# Substitutions in a minibinder against a polyketide cyclase

The target is a polyketide cyclase from Actinomycetota.

Target sequence: MIELQESREIACPAARVWAVVADYGQDPRWREGVETMVPSPEGIVGVGTTTAEVMRFAGRTYRNGGEVVRVEPGRSFGWRTTSGIDAEGGRLVEPLGADRCRFTFQVRVTPRATSERLLEPVLRWLLRRSIRADLRRLAALCGS

Starting binder sequence: SSSSSSSSESESKRRFRELFERLRRARESGDDDGILSVLAALFSAADSSSDDPEEYRFYKEQLARQFRQ

In silico complex, binder last:
Amino acid sequence: MIELQESREIACPAARVWAVVADYGQDPRWREGVETMVPSPEGIVGVGTTTAEVMRFAGRTYRNGGEVVRVEPGRSFGWRTTSGIDAEGGRLVEPLGADRCRFTFQVRVTPRATSERLLEPVLRWLLRRSIRADLRRLAALCGS
Amino acid sequence: SSSSSSSSESESKRRFRELFERLRRARESGDDDGILSVLAALFSAADSSSDDPEEYRFYKEQLARQFRQ
């Protein structure tokens, strides 16, 4: 099992980050590996929002279905996959002042193939790098 | 003596050791294309060795040591 939680302070109001990270349609703007991401309904997540994602990771293409399972408006939401990779996670935005916040990206992935289980340390390391790079892109997107 | 040939390393273990070293060098240099290339080779090598529990555990331990925080 791969379990990661990565955080970054962003020099912008929490509401601005929330407007981006809670709107799955914006994911391709900051998540490098995402080719397409289609939420239903469109816009800010609610409990029961579904997603259809096509992404690349570790040289492979993944087609993932997902569902939002909890929402704290303006603060956090949790999700799980319903098809594709076996994963769950969350996105959290914590105000640190009027013009600063901390964004946290949480993911838990359960590799199913025997080779993926063997290579789990490599996959975890790559995923952590990818998430950290995405958080830098998010900060640039929100702070410009 | 020729009887010492029983200490010869399996081709699979040699292959994994070479791939681990390539991965380490690519990681240290920030060579993303090199990392993905080695990973593809590691998936191929891992698939061929998945039926040997001792080899599997050895490789998993070596990878865990290399990627320890």
């Amino acid at each position: 099992m791969i379990e990661l939680q990565e955080s970054r302070e962003i020099a912008c109001p929490a509401a601005r980050v929330w407007a981006v990270v809670a709107d799955y349609g914006q994911d391709p703007r900051w998540r490098e590996g995402v080719e397409t991401m289609v939420p239903s309904p469109e816009g800010i997540v609610g409990v029961g929002t579904t997603t259809a994602e096509v992404m690349r990771f570790a040289g492979r293409t993944y087609r993932n279905g997902g569902e939002v399972v909890r929402v704290e408006p303006g603060r956090s939401f949790g999700w799980r996959t319903t098809s594709g990779i076996d994963a769950e996670g969350g996105r959290l935005v914590e105000p640190l002042g009027a013009d600063r916040c901390r964004f946290t990206f949480q993911v838990r992935v359960t590799p199913r193939a025997t080779s993926e289980r063997l290579l789990e340390p490599v996959l975890r390391w790559l995923l952590r790098r990818s998430i950290r790079a995405d958080l830098r892109r998010l900060a640039a997107l929100c702070g410009s | 003596s020729s009887s010492s040939s029983s200490s010869s390393e399996s081709e699979s273990k040699r292959r994994f050791r070479e791939l681990f070293e390539r991965l380490r060098r690519a990681r240290e240099s920030g060579d993303d294309d090199g990392i993905l290339s080695v990973l593809a080779a590691l998936f191929s090598a891992a698939d061929s060795s998945s039926d040997d529990p001792e080899e599997y555990r050895f490789y998993k331990e070596q990878l865990a040591r290399q990627f320890r925080q």

Every structure here, and every gain, loss or tie, is computed rather than measured.

## 1. F43E

Does F43E disrupt the binder's association with the target?

Prediction: Yes, severely. Binder F43, in helix 2, lies against target R60, S115, E116, L119 and L123. With glutamate there, no reliable bound arrangement emerges, probably because a charge suits the target's leucines much less well than a nonpolar ring does. The starting design remains the running best.

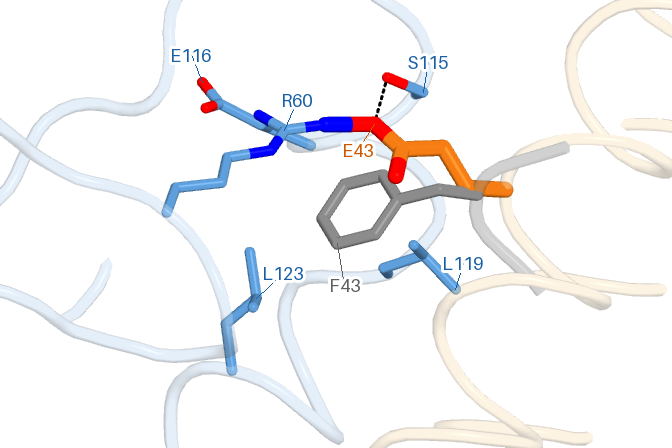
F43E, with the old side chain in gray, the new one in orange, and target R60, S115, E116, L119 and L123 in blue. Only one of the repeated predictions is pictured each time, with dashes for its possible hydrogen bonds; a bond that most other predictions lack is treated as absent in the text.

## 2. L39F

Is L39F positive, negative or null for affinity?

Prediction: Negative. Binder L39, in helix 2, touches target A58, V122 and L123. Phenylalanine keeps these and adds target L119 and L126, but binder F43 loses target L123. Despite its wider reach, the rigid ring may fit this space awkwardly.

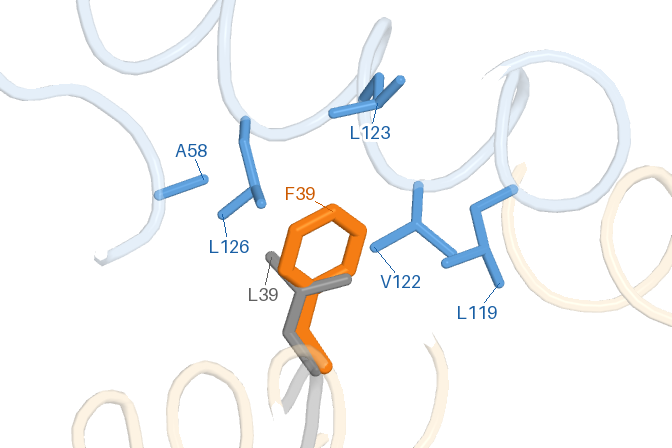
L39F among target A58, L119, V122, L123 and L126.

## 3. D47S

I need a binder at least as good as the running best. Does the D47S mutant clear that bar?

Prediction: No, it falls short. Binder D47, in helix 2, hydrogen-bonds to target S115, and the serine mutant cannot be placed on the target with confidence. A short, neutral hydroxyl may be a poor stand-in for the carboxylate.

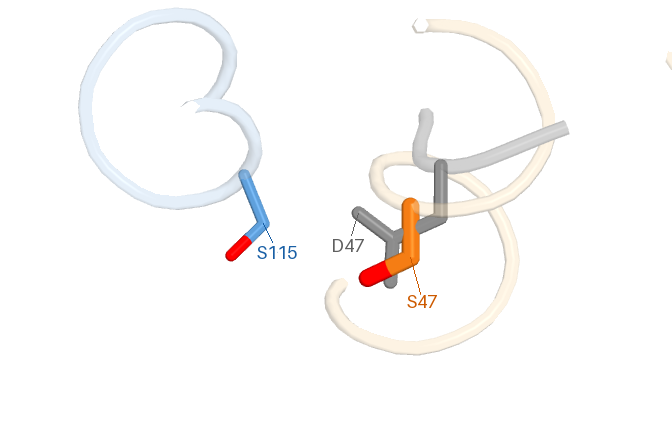
D47S beside target S115.

## 4. F67P

In your opinion, does F67P push affinity up or down?

Prediction: Down. Binder F67, in a loop near the C-terminus, rests on target P121, V122 and W125, whereas proline makes no lasting contact. Binder K60 gains target P121, and binder L39 loses target L123. Proline's small ring probably cannot cover this hydrophobic patch.

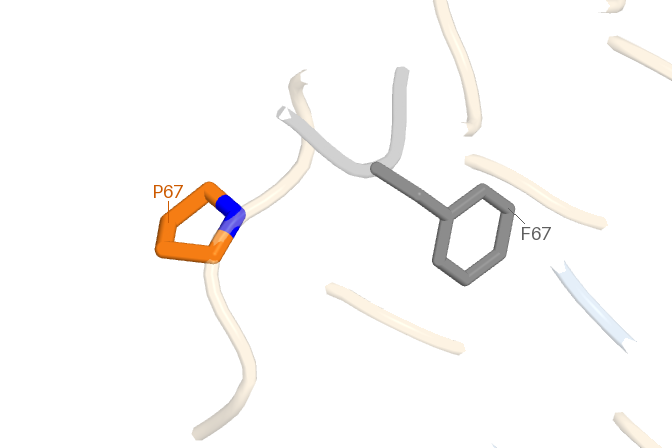
F67P, with the old binder superimposed on the new pose and no target residue near enough to draw.

## 5. L63Y

What does L63Y do to the binder's affinity?

Prediction: It lowers it. Binder L63, in helix 3, sits against target L119, P121 and V122, while tyrosine only grazes the latter two. Binder L39 also loses target L123, and binder F67 loses target P121, suggesting that the bulky ring unsettles the surrounding fit.

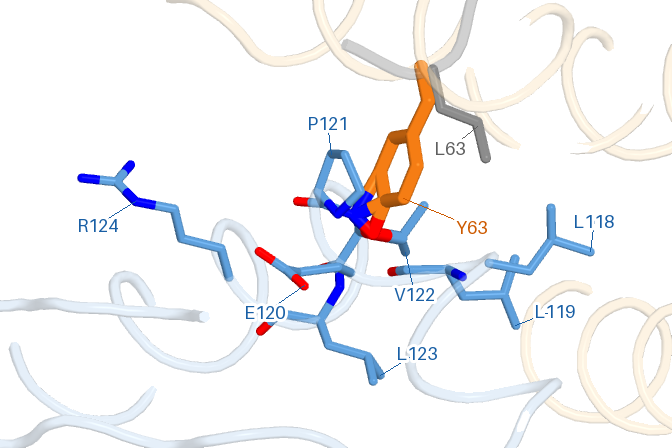
L63Y beside the target stretch from L118 to R124.

## 6. R27D

What affinity change is expected for the R27D mutant?

Prediction: A large decrease. Binder R27, in helix 1, leans on target W125, and with aspartate no dependable complex is found. Arginine's long chain and flat, positive tip can lie along a tryptophan ring, which a short acid is unlikely to imitate.

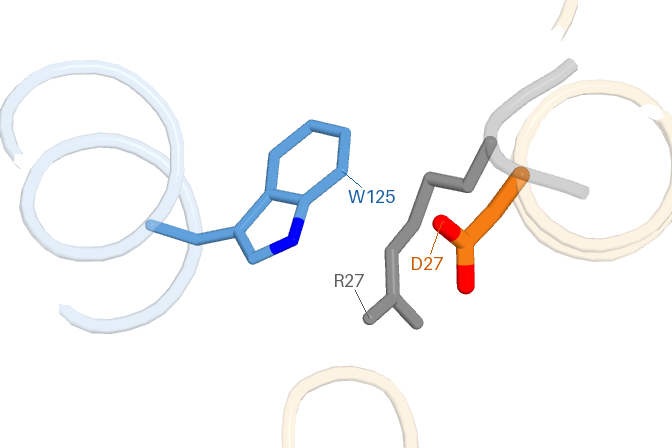
R27D beside target W125.

## 7. L23F, F43H and Y56E

Do L23F, F43H and Y56E together disrupt association?

Prediction: Yes, badly. In the running best, binder L23 in helix 1 meets target V122, binder Y56 in helix 3 meets target L118, and binder F43 covers the area around target L119. The mutant's placement is uncertain. Added bulk at position 23 or added polarity at 43 and 56 could be responsible, but the effects cannot be separated.

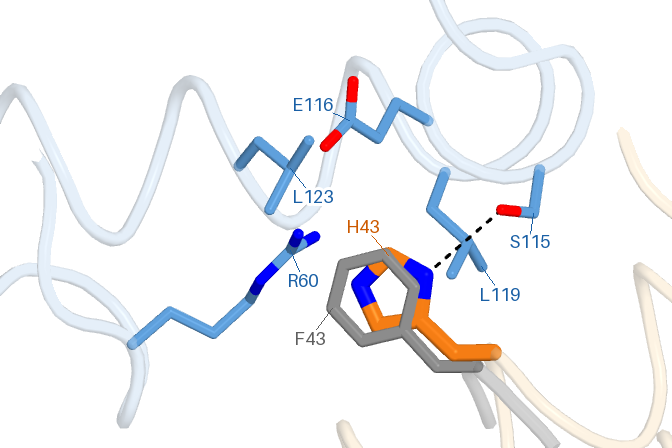
F43H among target R60, S115, E116, L119 and L123.

## 8. R27W

Would you rate R27W positive, negative or null for affinity?

Prediction: Strongly negative. Replacing the binder arginine that lies on target W125 again leaves no trustworthy bound structure. Since a large aromatic and a small acid both fare poorly, arginine's positive charge or flexibility may matter more than size.

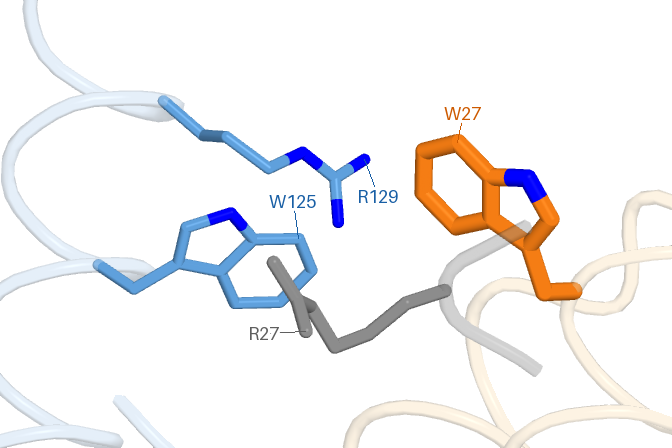
R27W near target W125 and R129, with the mutant superimposed on the earlier design's pose.

## 9. L36V

Is the L36V mutant at least as good as the running best?

Prediction: Yes, it roughly matches it. Leucine and valine at this helix 2 position both touch target A58, although binder L39 loses target L123 in the mutant. A smaller nonpolar side chain appears sufficient. With no clear gain, the substitution is not kept.

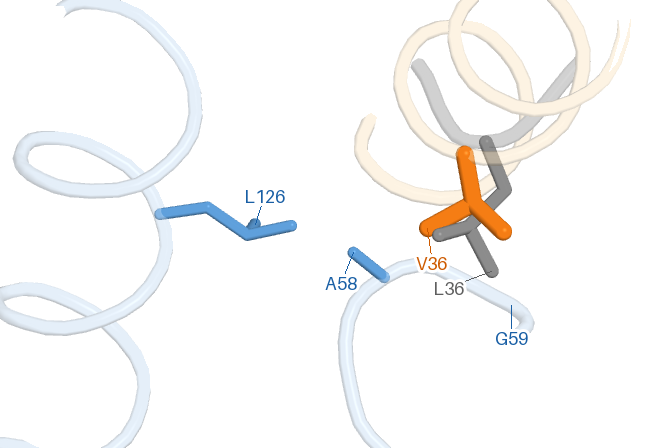
L36V near target A58, G59 and L126.

## 10. L39M

Would you say L39M moves affinity up or down?

Prediction: Up. Where the binder's leucine touches target A58, V122 and L123, methionine touches target V122 and L126. Binder F43 meanwhile loses target S115 and E116. Phenylalanine also reaches target L126 yet fares worse, so the benefit may come from the way a flexible, unbranched chain fits. This mutant becomes the running best.

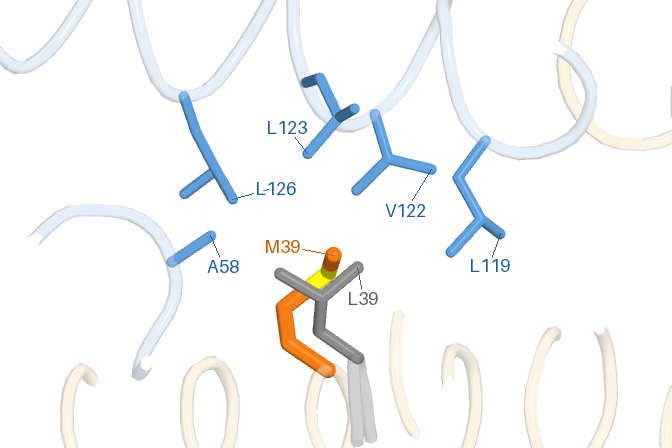
L39M among target A58, L119, V122, L123 and L126.

## 11. D32R

What does D32R do to affinity?

Prediction: Nothing meaningful. Binder D32, in helix 2, forms a salt bridge with target R129, and arginine pairs with target E32 instead. Binder I35 gains target L126, binder F43 regains target E116, and binder Y56 hydrogen-bonds to the backbone of target T114. Either charge seems able to find a partner here. The running best keeps its aspartate.

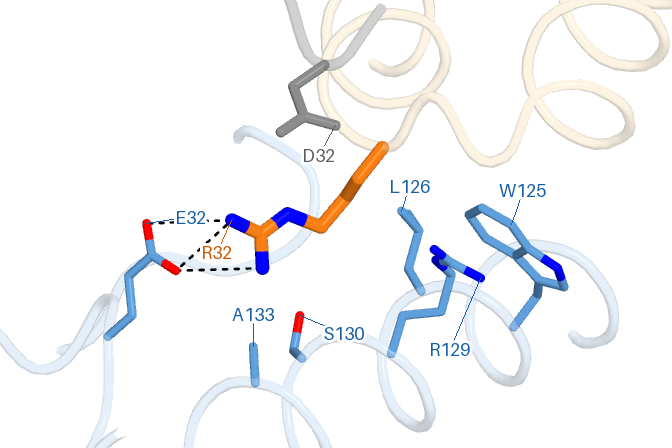
D32R near target E32, W125, L126 and R129.

## 12. D47T

What is the expected affinity change for D47T?

Prediction: A steep decrease. The binder's aspartate hydrogen-bonds to target S115, whereas the threonine mutant has no well-defined position on the target. As with serine, the missing carboxylate may be the cause, and threonine's branching near the backbone may also strain helix 2.

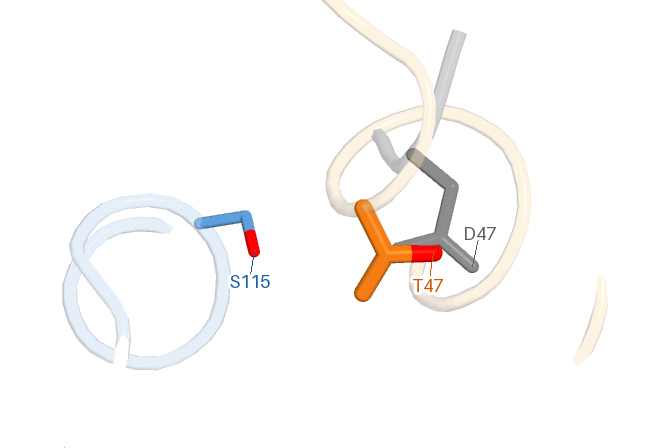
D47T beside target S115.

## 13. R27E, L63I and F67L

Does combining R27E, L63I and F67L disrupt association?

Prediction: Yes, greatly. The original binder residues together cover target L119, P121, V122 and W125, and the mutant yields no reliable complex. The charge reversal recalls R27D, but the reshaped side chain at 63 and the lost ring at 67 could also contribute.

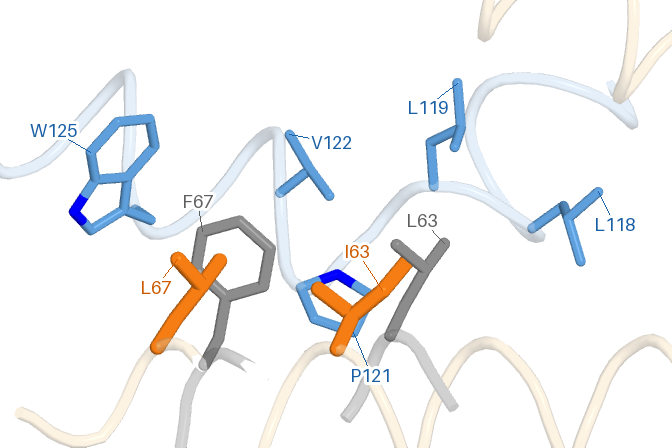
L63I and F67L beside target L118, L119, P121, V122 and W125.

## 14. F67Y

Does F67Y count as positive, negative or null for affinity?

Prediction: Negative. Tyrosine in the binder's terminal loop keeps target V122 and W125 but loses P121, while binder F43 regains target S115. The added hydroxyl may shift the ring on this nonpolar patch.

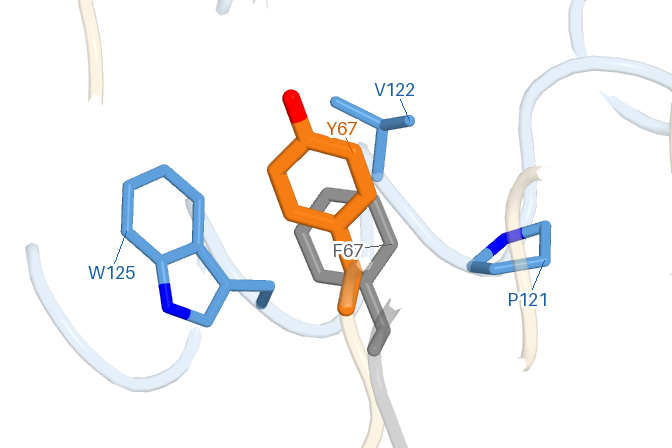
F67Y beside target P121, V122 and W125.

## 15. F43V

Does F43V meet the bar set by the running best?

Prediction: No, it falls far short. Binder F43 now contacts target R60 and L119, whereas valine touches only target S115. Binder M39 gains target L119 and L123, and binder K60 gains target P121. However, binder L23 loses target V122, binder F67 loses target P121, and binder D47 loses its hydrogen bond to target S115. Valine is hydrophobic but probably too small to keep the binder seated as before.

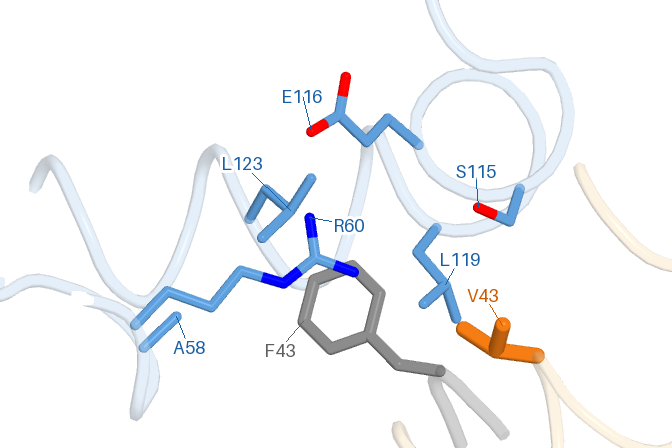
F43V among target A58, R60, S115, E116, L119 and L123.

## 16. D47E, S50K and Y59F

Do you think D47E, S50K and Y59F together push affinity up or down?

Prediction: Up. In binder helix 2, E47 touches target S115 without aspartate's hydrogen bond, and K50 meets target T114 as serine does. In helix 3, removing the hydroxyl at position 59 moves its contact from target L118 to L119.

Binder A46 gains target L118, while binder F16 loses it and binder Y56 loses a hydrogen bond to its backbone. Binder L63 also loses target V122. Retaining a carboxylate may explain why glutamate is tolerated at 47, but no single substitution can be credited. All three enter the running best.

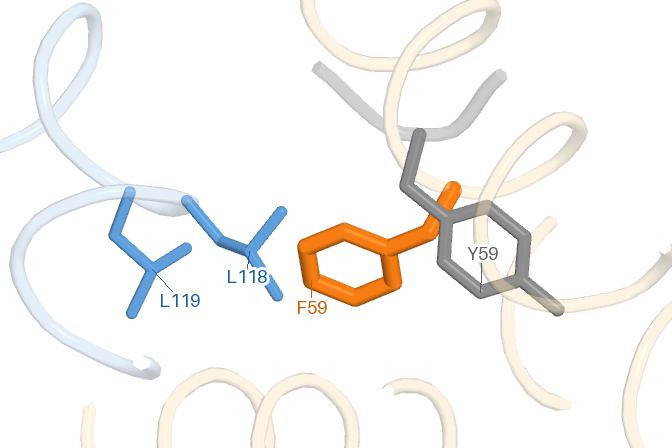
Y59F beside target L118 and L119.

## 17. R27I, K50Y and F67M

What do R27I, K50Y and F67M do to affinity?

Prediction: They lower it sharply. Each binder position keeps its target partners: W125 for 27, T114 for 50, and P121, V122 and W125 for 67. Binder E47 adds a salt bridge to target R60, binder F43 and L63 regain target E116 and V122 respectively, and binder A46 loses target L119. These contacts do not explain so large a drop.

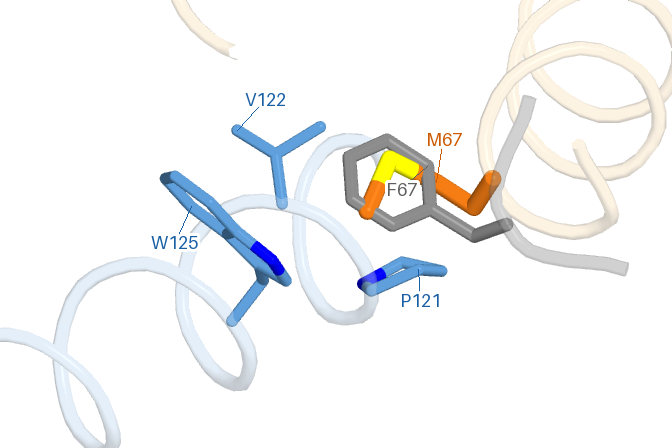
F67M beside target P121, V122 and W125.

## 18. L63Q

What change in affinity should L63Q bring?

Prediction: An increase. Binder L63 now touches only target L119. Glutamine keeps that contact, reaches target P121 and V122, and hydrogen-bonds to the backbone of target L118. Binder F43 also gains target A58. Slimmer than tyrosine, glutamine probably fits along the target helix while its amide supplies a bond that leucine cannot. L63Q is carried forward.

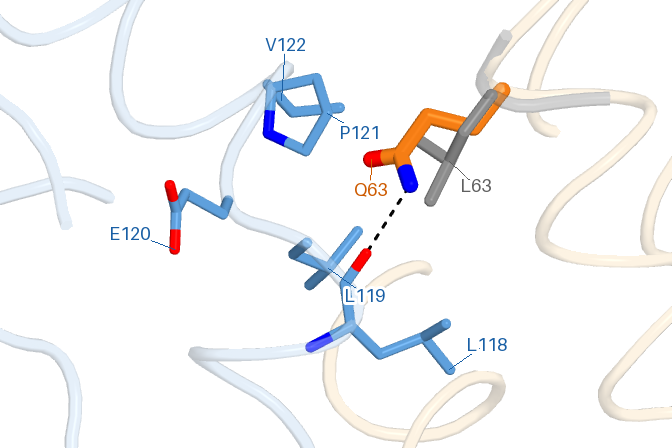
L63Q beside the target stretch from L118 to V122.

## 19. F67P

Does F67P, made in the current running best, disrupt association?

Prediction: Yes, as it does in the starting design. Proline gives up phenylalanine's hold on target P121, V122 and W125 and finds no stable partner. Binder M39 also loses target A58, which it touches in the running best. The intervening substitutions apparently cannot compensate for the missing aromatic ring.

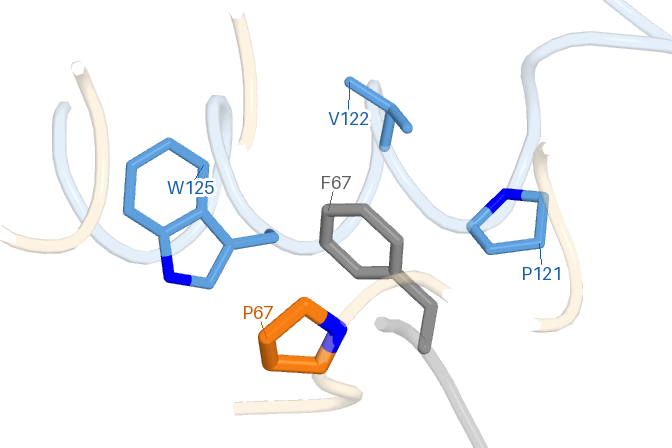
F67P beside target P121, V122 and W125.

## What does this target want from a binder?

The overall best is mutant 18, which carries L39M, D47E, S50K, Y59F and L63Q. Its interface is modelled with confidence, and it is predicted to bind far better than the starting design.

Final binder sequence: SSSSSSSSESESKRRFRELFERLRRARESGDDDGILSVMAALFSAAESSKDDPEEYRFFKEQQARQFRQ

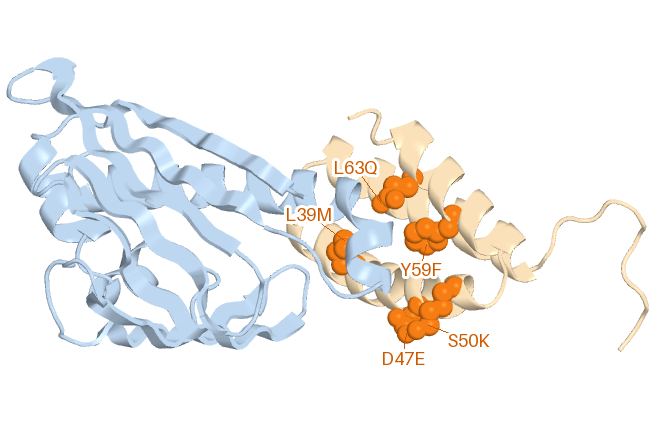
The whole final complex, with the target in pale blue, the binder in pale orange and side chains that differ from the start as orange spheres.

The predictions favor covering the target's hydrophobic helical surface at L118, L119, P121, V122, W125 and L126 with side chains of well-matched shape. On the binder, that means phenylalanine at 43 and 67, arginine at 27 against target W125, flexible methionine at 39, and glutamine at 63 to bond with the target backbone. Position 47 appears to want an acid, though glutamate there is supported only in combination with binder K50 and F59. Other binder positions are more forgiving: 32 accepts aspartate or arginine, and 36 accepts leucine or valine.

The predictions discourage a small or acidic side chain at binder position 43, aspartate or tryptophan at 27, serine or threonine at 47, and proline or tyrosine at 67. They also argue against aromatic bulk at 39 and 63, where a close fit seems to matter more than size.